Designing a nanobody against a molybdopterin synthase sulfur carrier subunit

The target is the molybdopterin synthase sulfur carrier subunit from Chloroflexota.

Target sequence: MAIVFVPYALRKYCEDKNIVEISGKTLGELIDNLESRYPGTKAHLLEEGSIKPGVAAVVNHTTTRKGLLEKIDDDSEIHFINAVSGGSI

Starting nanobody (both chains are numbered sequentially): QVQLQESGGGLVQAGGSLRLTCALSERPISRYTMGWFRQPPGKEREFVASLSSVRGRTHYTDSVKGRFTISRDNAENTLYLQMNSLKTEDTAVYYCAAVEYYPGYFEEFYTYWGQGTQVTVSS

A model of the two together, with the target as the first chain:
Amino acid sequence: MAIVFVPYALRKYCEDKNIVEISGKTLGELIDNLESRYPGTKAHLLEEGSIKPGVAAVVNHTTTRKGLLEKIDDDSEIHFINAVSGGSI
Amino acid sequence: QVQLQESGGGLVQAGGSLRLTCALSERPISRYTMGWFRQPPGKEREFVASLSSVRGRTHYTDSVKGRFTISRDNAENTLYLQMNSLKTEDTAVYYCAAVEYYPGYFEEFYTYWGQGTQVTVSS
């Protein structure tokens, strides 16, 4: 399972955990699985089926260019951070 | 409060090697993504290498790949930067840094910084 570093704004939805293990073959599947385990999380990450304009997803150390299609493996480390254009997480 | 202290800098001839050491106090180093940054003379500080907290993934700037190795010793609570095949362009003040819960190459996210250690590579 991949490791998701829970951003400060989302910790109340993740039982106040800083790190969670979530499965998924793509970033989109991983976010769906995150929502299934921790309801309320997806709404802070996605808008209209895409990553919110104010959110950047970092897979390992690289901001994703493929968005929700970005491939995830069992050794992946995922961060969701504020993009330069704004947004709060 | 977490404190970082670098050591191992000095003067070395091109082609030589140095190992930098960064001691982390008060908390386990394994909690932190650790990074090395450097500030060449008259230039802005730049990313060198990072080591992620949980999985220990390493990342390097292109100019040091194959020459530098970042590693840690959890028992000694210490970060290392092994620098081989040194070039005059590697001359800089080297800083270690630590952050919890953020990616390792973004300088602006690092919370704790060392004082820096000078590395001078002569031709």

All structures here are computed, and the effect of each replacement is inferred from those predictions rather than measured.

1. What is the predicted consequence of Y102N for target engagement? Probably weaker engagement. The binder's Tyr102, in CDR3, only grazes the target's His79 and Ile81, yet with asparagine the model finds no reliable placement for the nanobody. So light a contact does not explain the decline, though the ring may help shape the loop. The starting design stays the best so far.

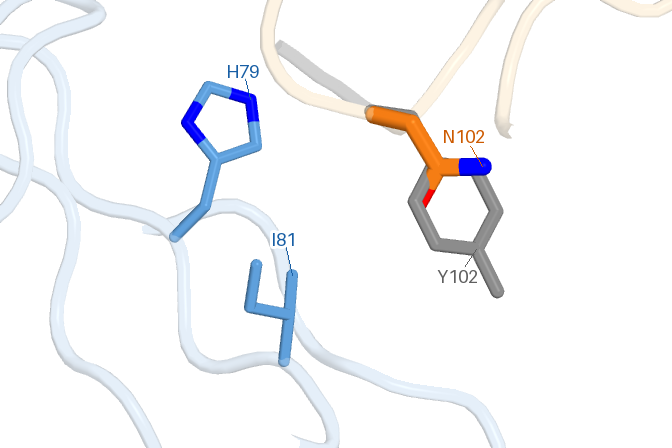
Y102N beside the target's His79 and Ile81, with the old side chain gray, the new one orange and target residues blue. Only one of the repeated predictions is pictured each time, with dashes for its possible hydrogen bonds; only those that persist from model to model count as bonds in the text.

2. If we introduce S52E and Y101R, should we expect the binder to improve? No, expect a decline. The binder's Ser52, in CDR2, hydrogen bonds to the target's Glu77. Its Tyr101, in CDR3, rests against the target's Phe5, Asn18 and Ile19 and hydrogen bonds to Asn18. Glutamate could repel Glu77, and arginine may suit the largely nonpolar patch poorly. The variant has no dependable pose, so either could be responsible, and both are dropped.

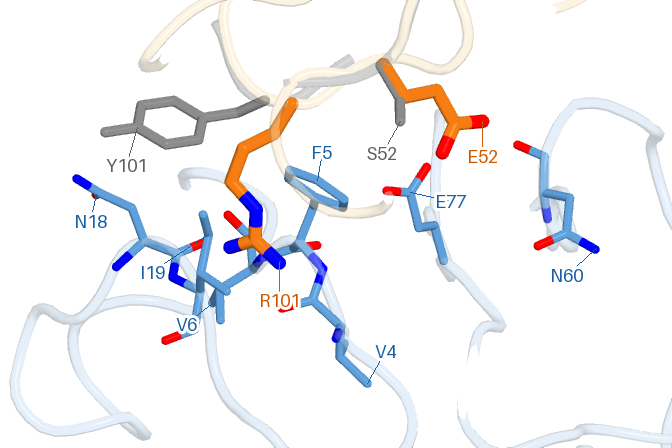
Y101R and S52E overlaid on the earlier pose, near the target's Phe5, Asn18, Ile19 and Glu77.

3. Is the variant with V54K and H59N predicted to bind more strongly? No, it appears to bind more weakly. In the binder's CDR2, Val54 sits against the target's Ile3 and Phe5, while His59 touches and hydrogen bonds to the target's His61. Lysine would bring charge to a hydrophobic spot, and asparagine would remove a ring contact. The complex becomes uncertain, the effects cannot be separated, and neither replacement is kept.

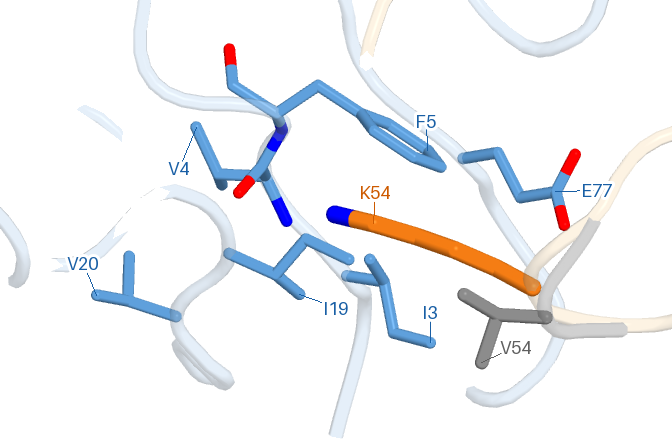
V54K overlaid on the earlier pose, near the target's Ile3, Phe5 and Ile19.

4. What is G56A predicted to do to target engagement? Probably no real change. The binder's Gly56, in CDR2, just brushes the target's Glu77, and alanine makes no consistent contact. The loop seems to tolerate a methyl group without gaining from it, so glycine stays.

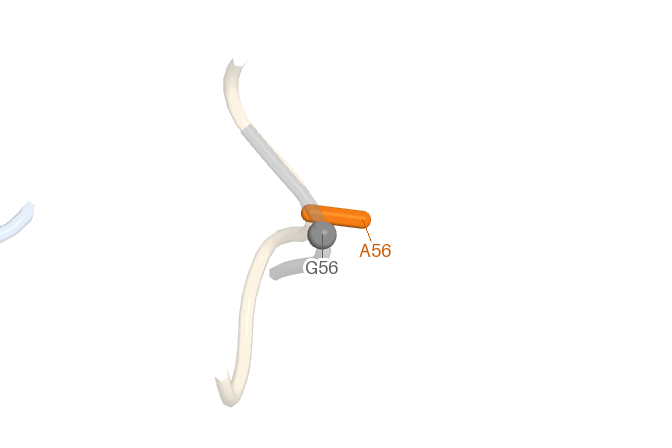
G56A, with no target residue close enough to be drawn.

5. Should we expect G56S together with Y101R to improve the binder? No, a decline is predicted, and the model cannot settle on a pose. The binder's Gly56 has little contact to lose, whereas its Tyr101 covers the target's Phe5, Asn18 and Ile19. Y101R also appears in variant 2, which makes it the likelier cause, but serine at 56 is untested alone. Both are set aside.

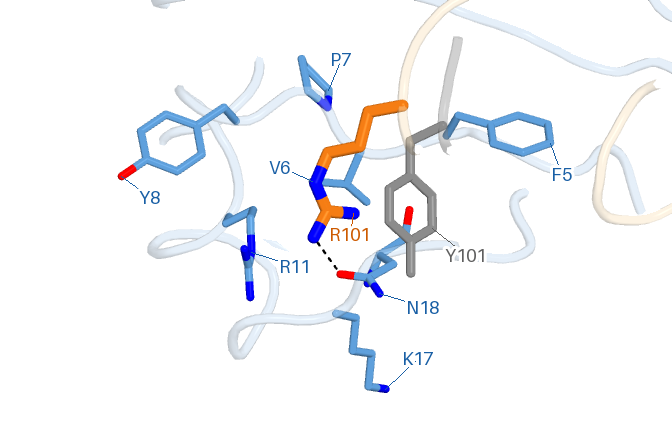
Y101R near the target's Phe5, Tyr8, Arg11 and Asn18.

6. Is the variant with Y101H and Y102G predicted to bind more strongly? No, it appears weaker, with no trustworthy pose. Histidine keeps a ring at binder position 101 but is smaller and more polar, so it may cover the target's Phe5 and Ile19 less well. Glycine removes the ring beside the target's His79 and Ile81 and could loosen CDR3. Either might account for the result, and both tyrosines stay.

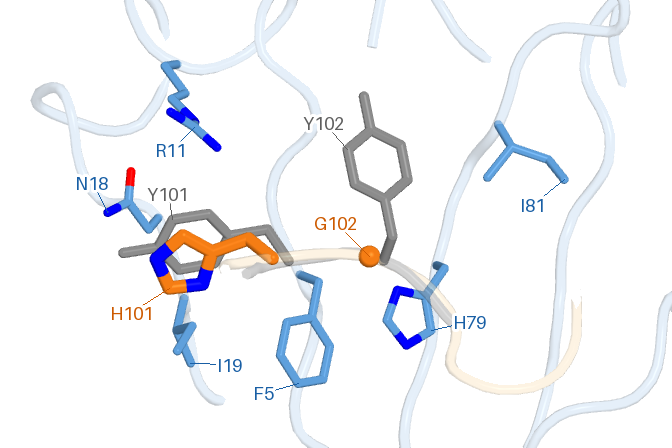
Y101H and Y102G near the target's Phe5, Asn18, Ile19, His79 and Ile81.

7. How are Y105F and F109H predicted to affect target engagement? They probably weaken it. In the binder's CDR3, Tyr105 leans on the target's His61 and Phe109 on its Ile81. Phenylalanine removes a hydroxyl at 105, while histidine sets a more polar ring against a hydrophobic side chain. With the placement now unclear, neither can be singled out, and the pair is dropped.

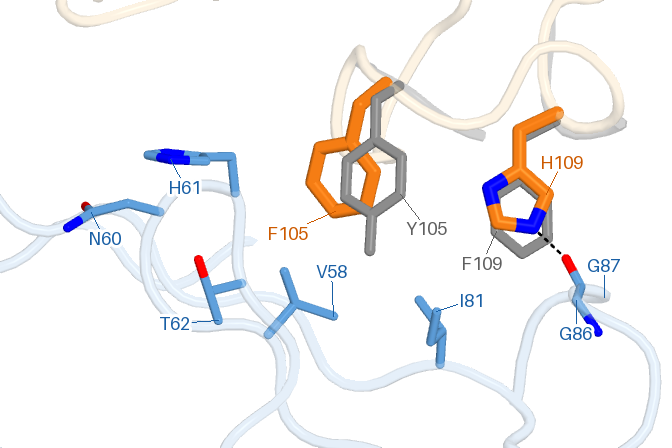
Y105F and F109H near the target's Val58, His61 and Ile81.

8. If we introduce R55W, should we expect an improvement? No, expect a decline. The binder's Arg55, in CDR2, hydrogen bonds to the backbone of the target's Met1 and Asp74 and lies against Ile3 and Glu77. Its own backbone also bonds to Glu77. Tryptophan yields no reliable pose, plausibly because a rigid, neutral ring cannot match arginine's reach and hydrogen bonding in this acidic region. Arg55 stays.

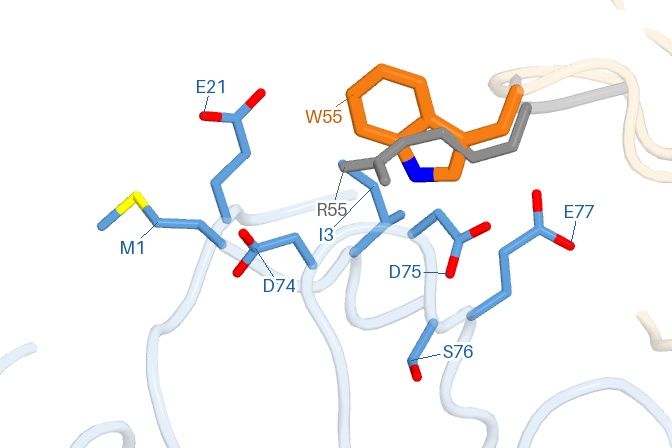
R55W among the target's Met1, Ile3, Asp74, Asp75 and Glu77.

9. Is the E107R variant predicted to bind more strongly? No, it appears to bind more weakly, and its position on the target is uncertain. The binder's Glu107, in CDR3, has no lasting contact with the target, so the contacts offer no explanation. Reversing the charge might disturb the loop itself. Glutamate is retained.

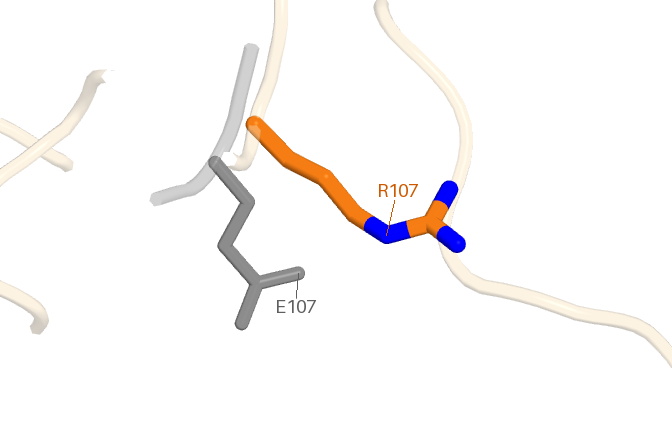
E107R, with no target residue near enough to be shown.

10. What is the predicted consequence of P103R with F109I? Probably weaker engagement. In CDR3, the binder's Pro103 nestles against the target's Val58 and His79, and its Phe109 meets Ile81. Arginine trades a compact ring that restrains the backbone for a long, charged chain. Isoleucine stays hydrophobic but lacks a flat aromatic face. No convincing complex emerges to tell these effects apart, and neither is kept.

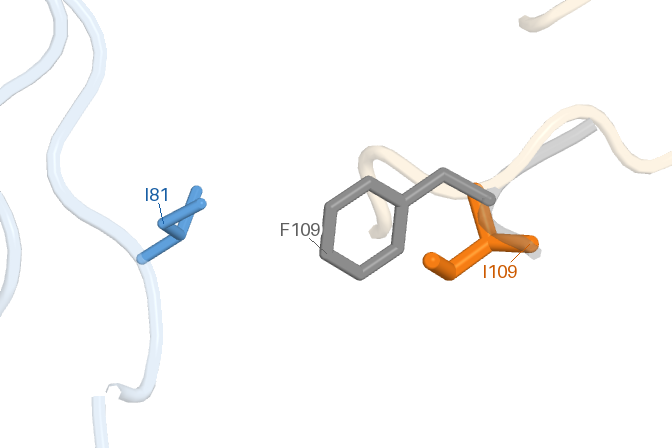
F109I overlaid on the earlier pose, beside the target's Ile81.

11. Should we expect S52L and R55K to improve the binder? No, expect a decline, with no dependable pose. Leucine cannot supply the hydrogen bond from the binder's Ser52 to the target's Glu77. Lysine preserves the charge at 55 but may not bridge the backbone of the target's Met1 and Asp74 as arginine's broad tip does. Either loss could matter, and the starting design remains the best so far.

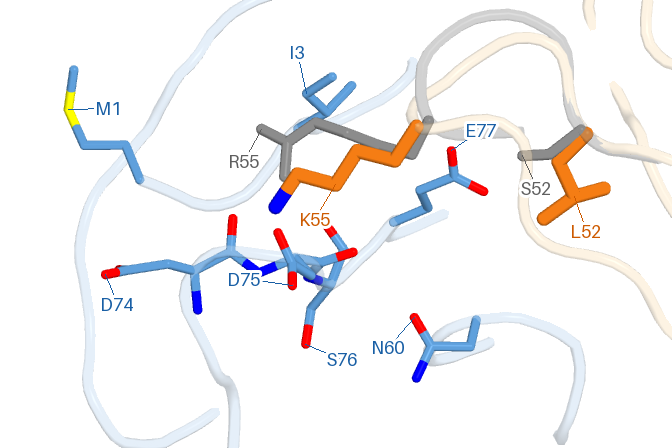
R55K and S52L overlaid on the earlier pose, near the target's Met1, Ile3, Asp74 and Glu77.

12. Is the Y105T variant predicted to bind more strongly? Yes, it appears to. Where the binder's Tyr105 leans on the target's His61, threonine hydrogen bonds to that residue's backbone. The binder's Pro103 now touches His61 too, and the backbone of its Gly104 gains a hydrogen bond to it, although its His59 loses one. A smaller, polar side chain seems to let CDR3 settle closer to this target loop. This becomes the best design so far.

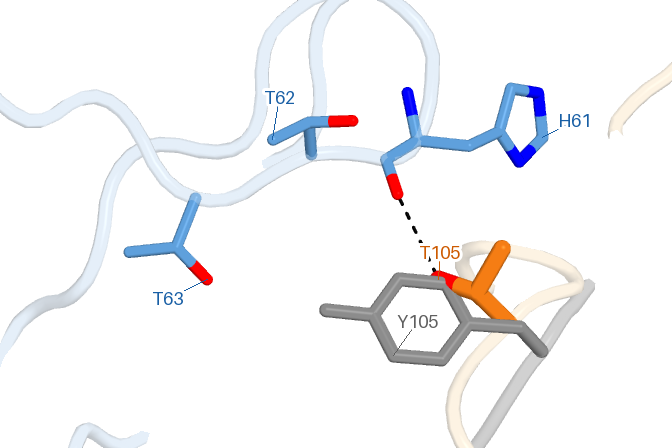
Y105T beside the target's His61, Thr62 and Thr63.

13. What are G104S and E108R predicted to do to target engagement? They probably strengthen it. In CDR3, the binder's Ser104 keeps glycine's backbone hydrogen bond to the target's His61 and adds a side-chain bond and packing, while Pro103 gives up its contact with His61. The binder's Glu108 has no regular partner, and arginine there only skims the target's Ile81, Asn82 and Ser85. The contacts point toward serine, but neither replacement is tested alone. Both join Y105T in the best design so far.

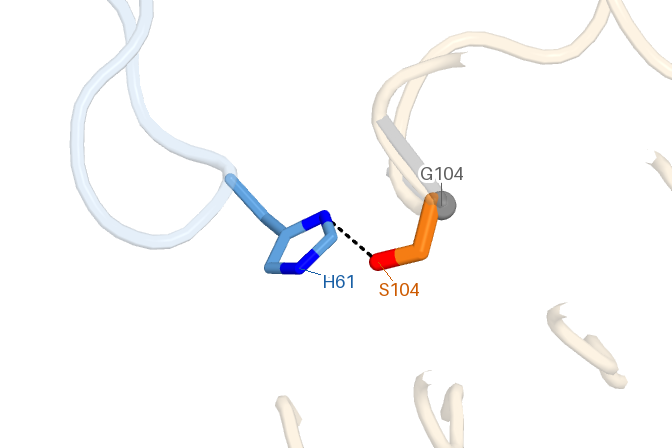
G104S beside the target's His61.

14. If we introduce R55S and P103D, should we expect an improvement? No, expect a large decline. Serine is probably too short to make the binder's Arg55 bonds to the target's Met1 and Asp74. Aspartate puts a charge where the binder's Pro103 now fits against the target's Val58, His79 and Ile81. Both CDR2 and CDR3 are altered and no reliable pose remains, so the loss cannot be apportioned. The pair is discarded.

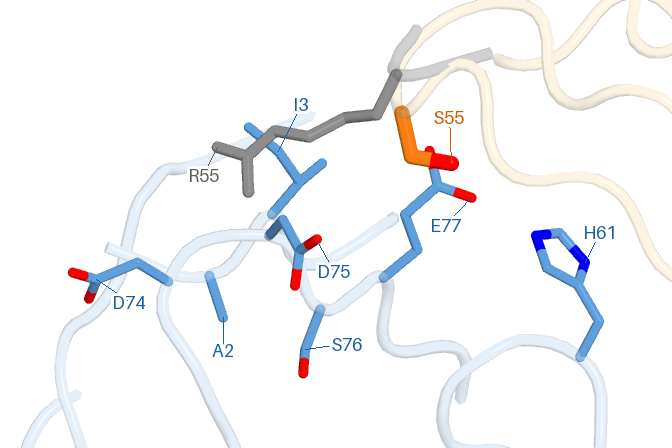
R55S overlaid on the earlier pose, near the target's Ile3, Asp74, Asp75 and Glu77.

15. Is the S53Q variant predicted to bind more strongly? Yes, it appears to bind more strongly. The binder's Ser53, in CDR2, makes no sustained contact, whereas the longer glutamine lies against the target's Phe5. The binder's Arg55 also gains a hydrogen bond to the backbone of the target's Ser76. The extra reach may help seat the whole loop. Gln53 is added to the best design so far.

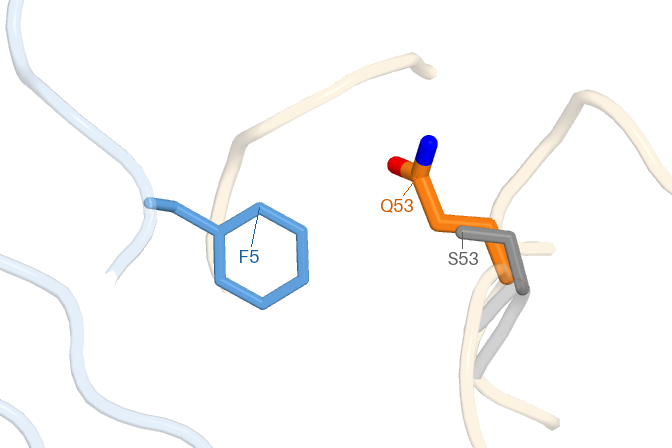
S53Q beside the target's Phe5.

16. What is the predicted consequence of R55D with R108W? Probably much weaker engagement, with no clear placement. The binder's Arg55 bonds to the backbone of the target's Met1, Asp74 and Ser76. Aspartate would give up that reach and bring negative charge near the target's Asp74, Asp75 and Glu77. The binder's Arg108 only brushes the target's Ile81 and Asn82, so R55D is the stronger suspect, though tryptophan's bulk may contribute. Neither is kept.

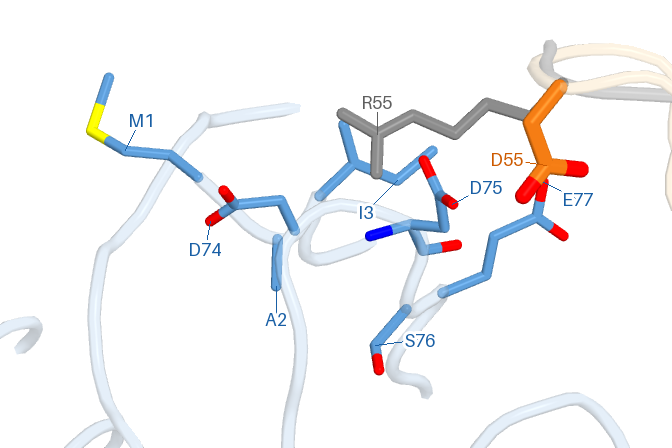
R55D overlaid on the earlier pose, near the target's Met1, Asp74, Asp75, Ser76 and Glu77.

17. Should we expect V54S and Y101S to improve the binder? No, expect a steep decline. The binder's Val54 covers the target's Ile3 and Phe5, and its Tyr101 covers Phe5 and Ile19 while bonding to Asn18. Small, polar serines would plausibly leave this hydrophobic patch exposed. The model finds no credible pose, the individual effects are unknown, and both replacements are dropped.

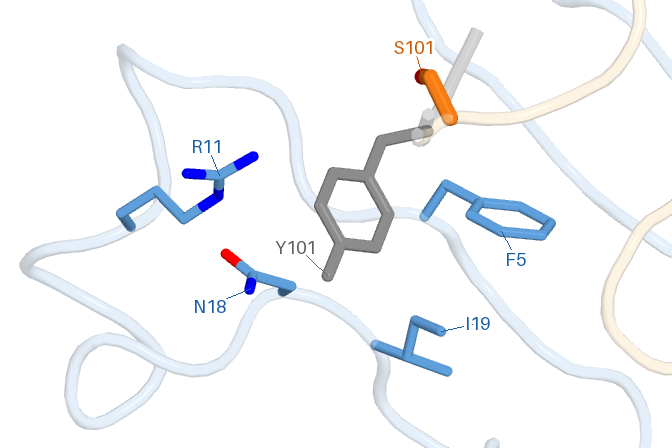
Y101S overlaid on the earlier pose, near the target's Phe5, Arg11, Asn18 and Ile19.

The best design overall is variant 15, carrying S53Q, G104S, Y105T and E108R. It is predicted to bind far better than the starting nanobody, although its modelled interface is only moderately confident.

Final sequence: QVQLQESGGGLVQAGGSLRLTCALSERPISRYTMGWFRQPPGKEREFVASLSQVRGRTHYTDSVKGRFTISRDNAENTLYLQMNSLKTEDTAVYYCAAVEYYPSTFERFYTYWGQGTQVTVSS

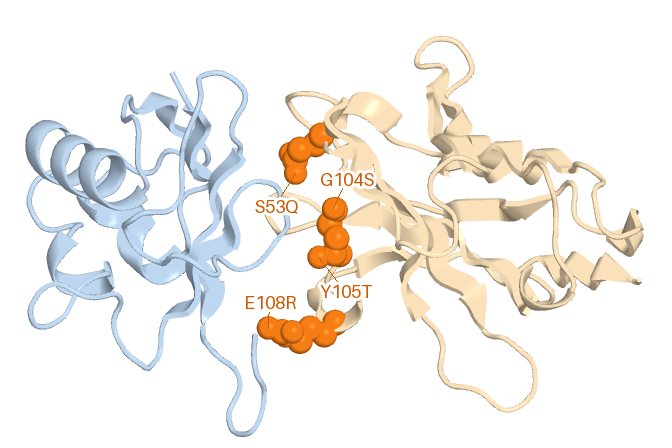
The final complex, with the target pale blue, the binder pale orange and side chains that differ from the start as orange spheres.

What does this target want from a binder? At its acidic stretch from Asp74 to Glu77, the predictions favor long, positive hydrogen-bond donors and a small hydroxyl. The binder's Arg55 reaches the target backbone, Arg57 bonds to the target's Asn60 and the backbone of Asp75, and Ser52 bonds to Glu77. Around the target's His61, they favor small polar side chains: threonine at binder position 105, and serine at 104, whose benefit is seen only together with Arg108.

On the target's strands, the predictions favor close, mostly nonpolar packing. The binder's Val54 and Tyr101 cover the patch formed by Ile3, Phe5 and Ile19, with Gln53 adding contact on Phe5. Its Pro103, Phe106 and Phe109 cover the surface formed by Val58, His79 and Ile81.

The predictions argue against replacing the binder's Arg55, placing acidic groups near the target's Glu77, and swapping the nonpolar contacts for charged or small polar residues, though much of this evidence comes from paired replacements. They also favor keeping the binder's Tyr102 and Glu107, where single replacements lower predicted binding despite little or no contact with the target.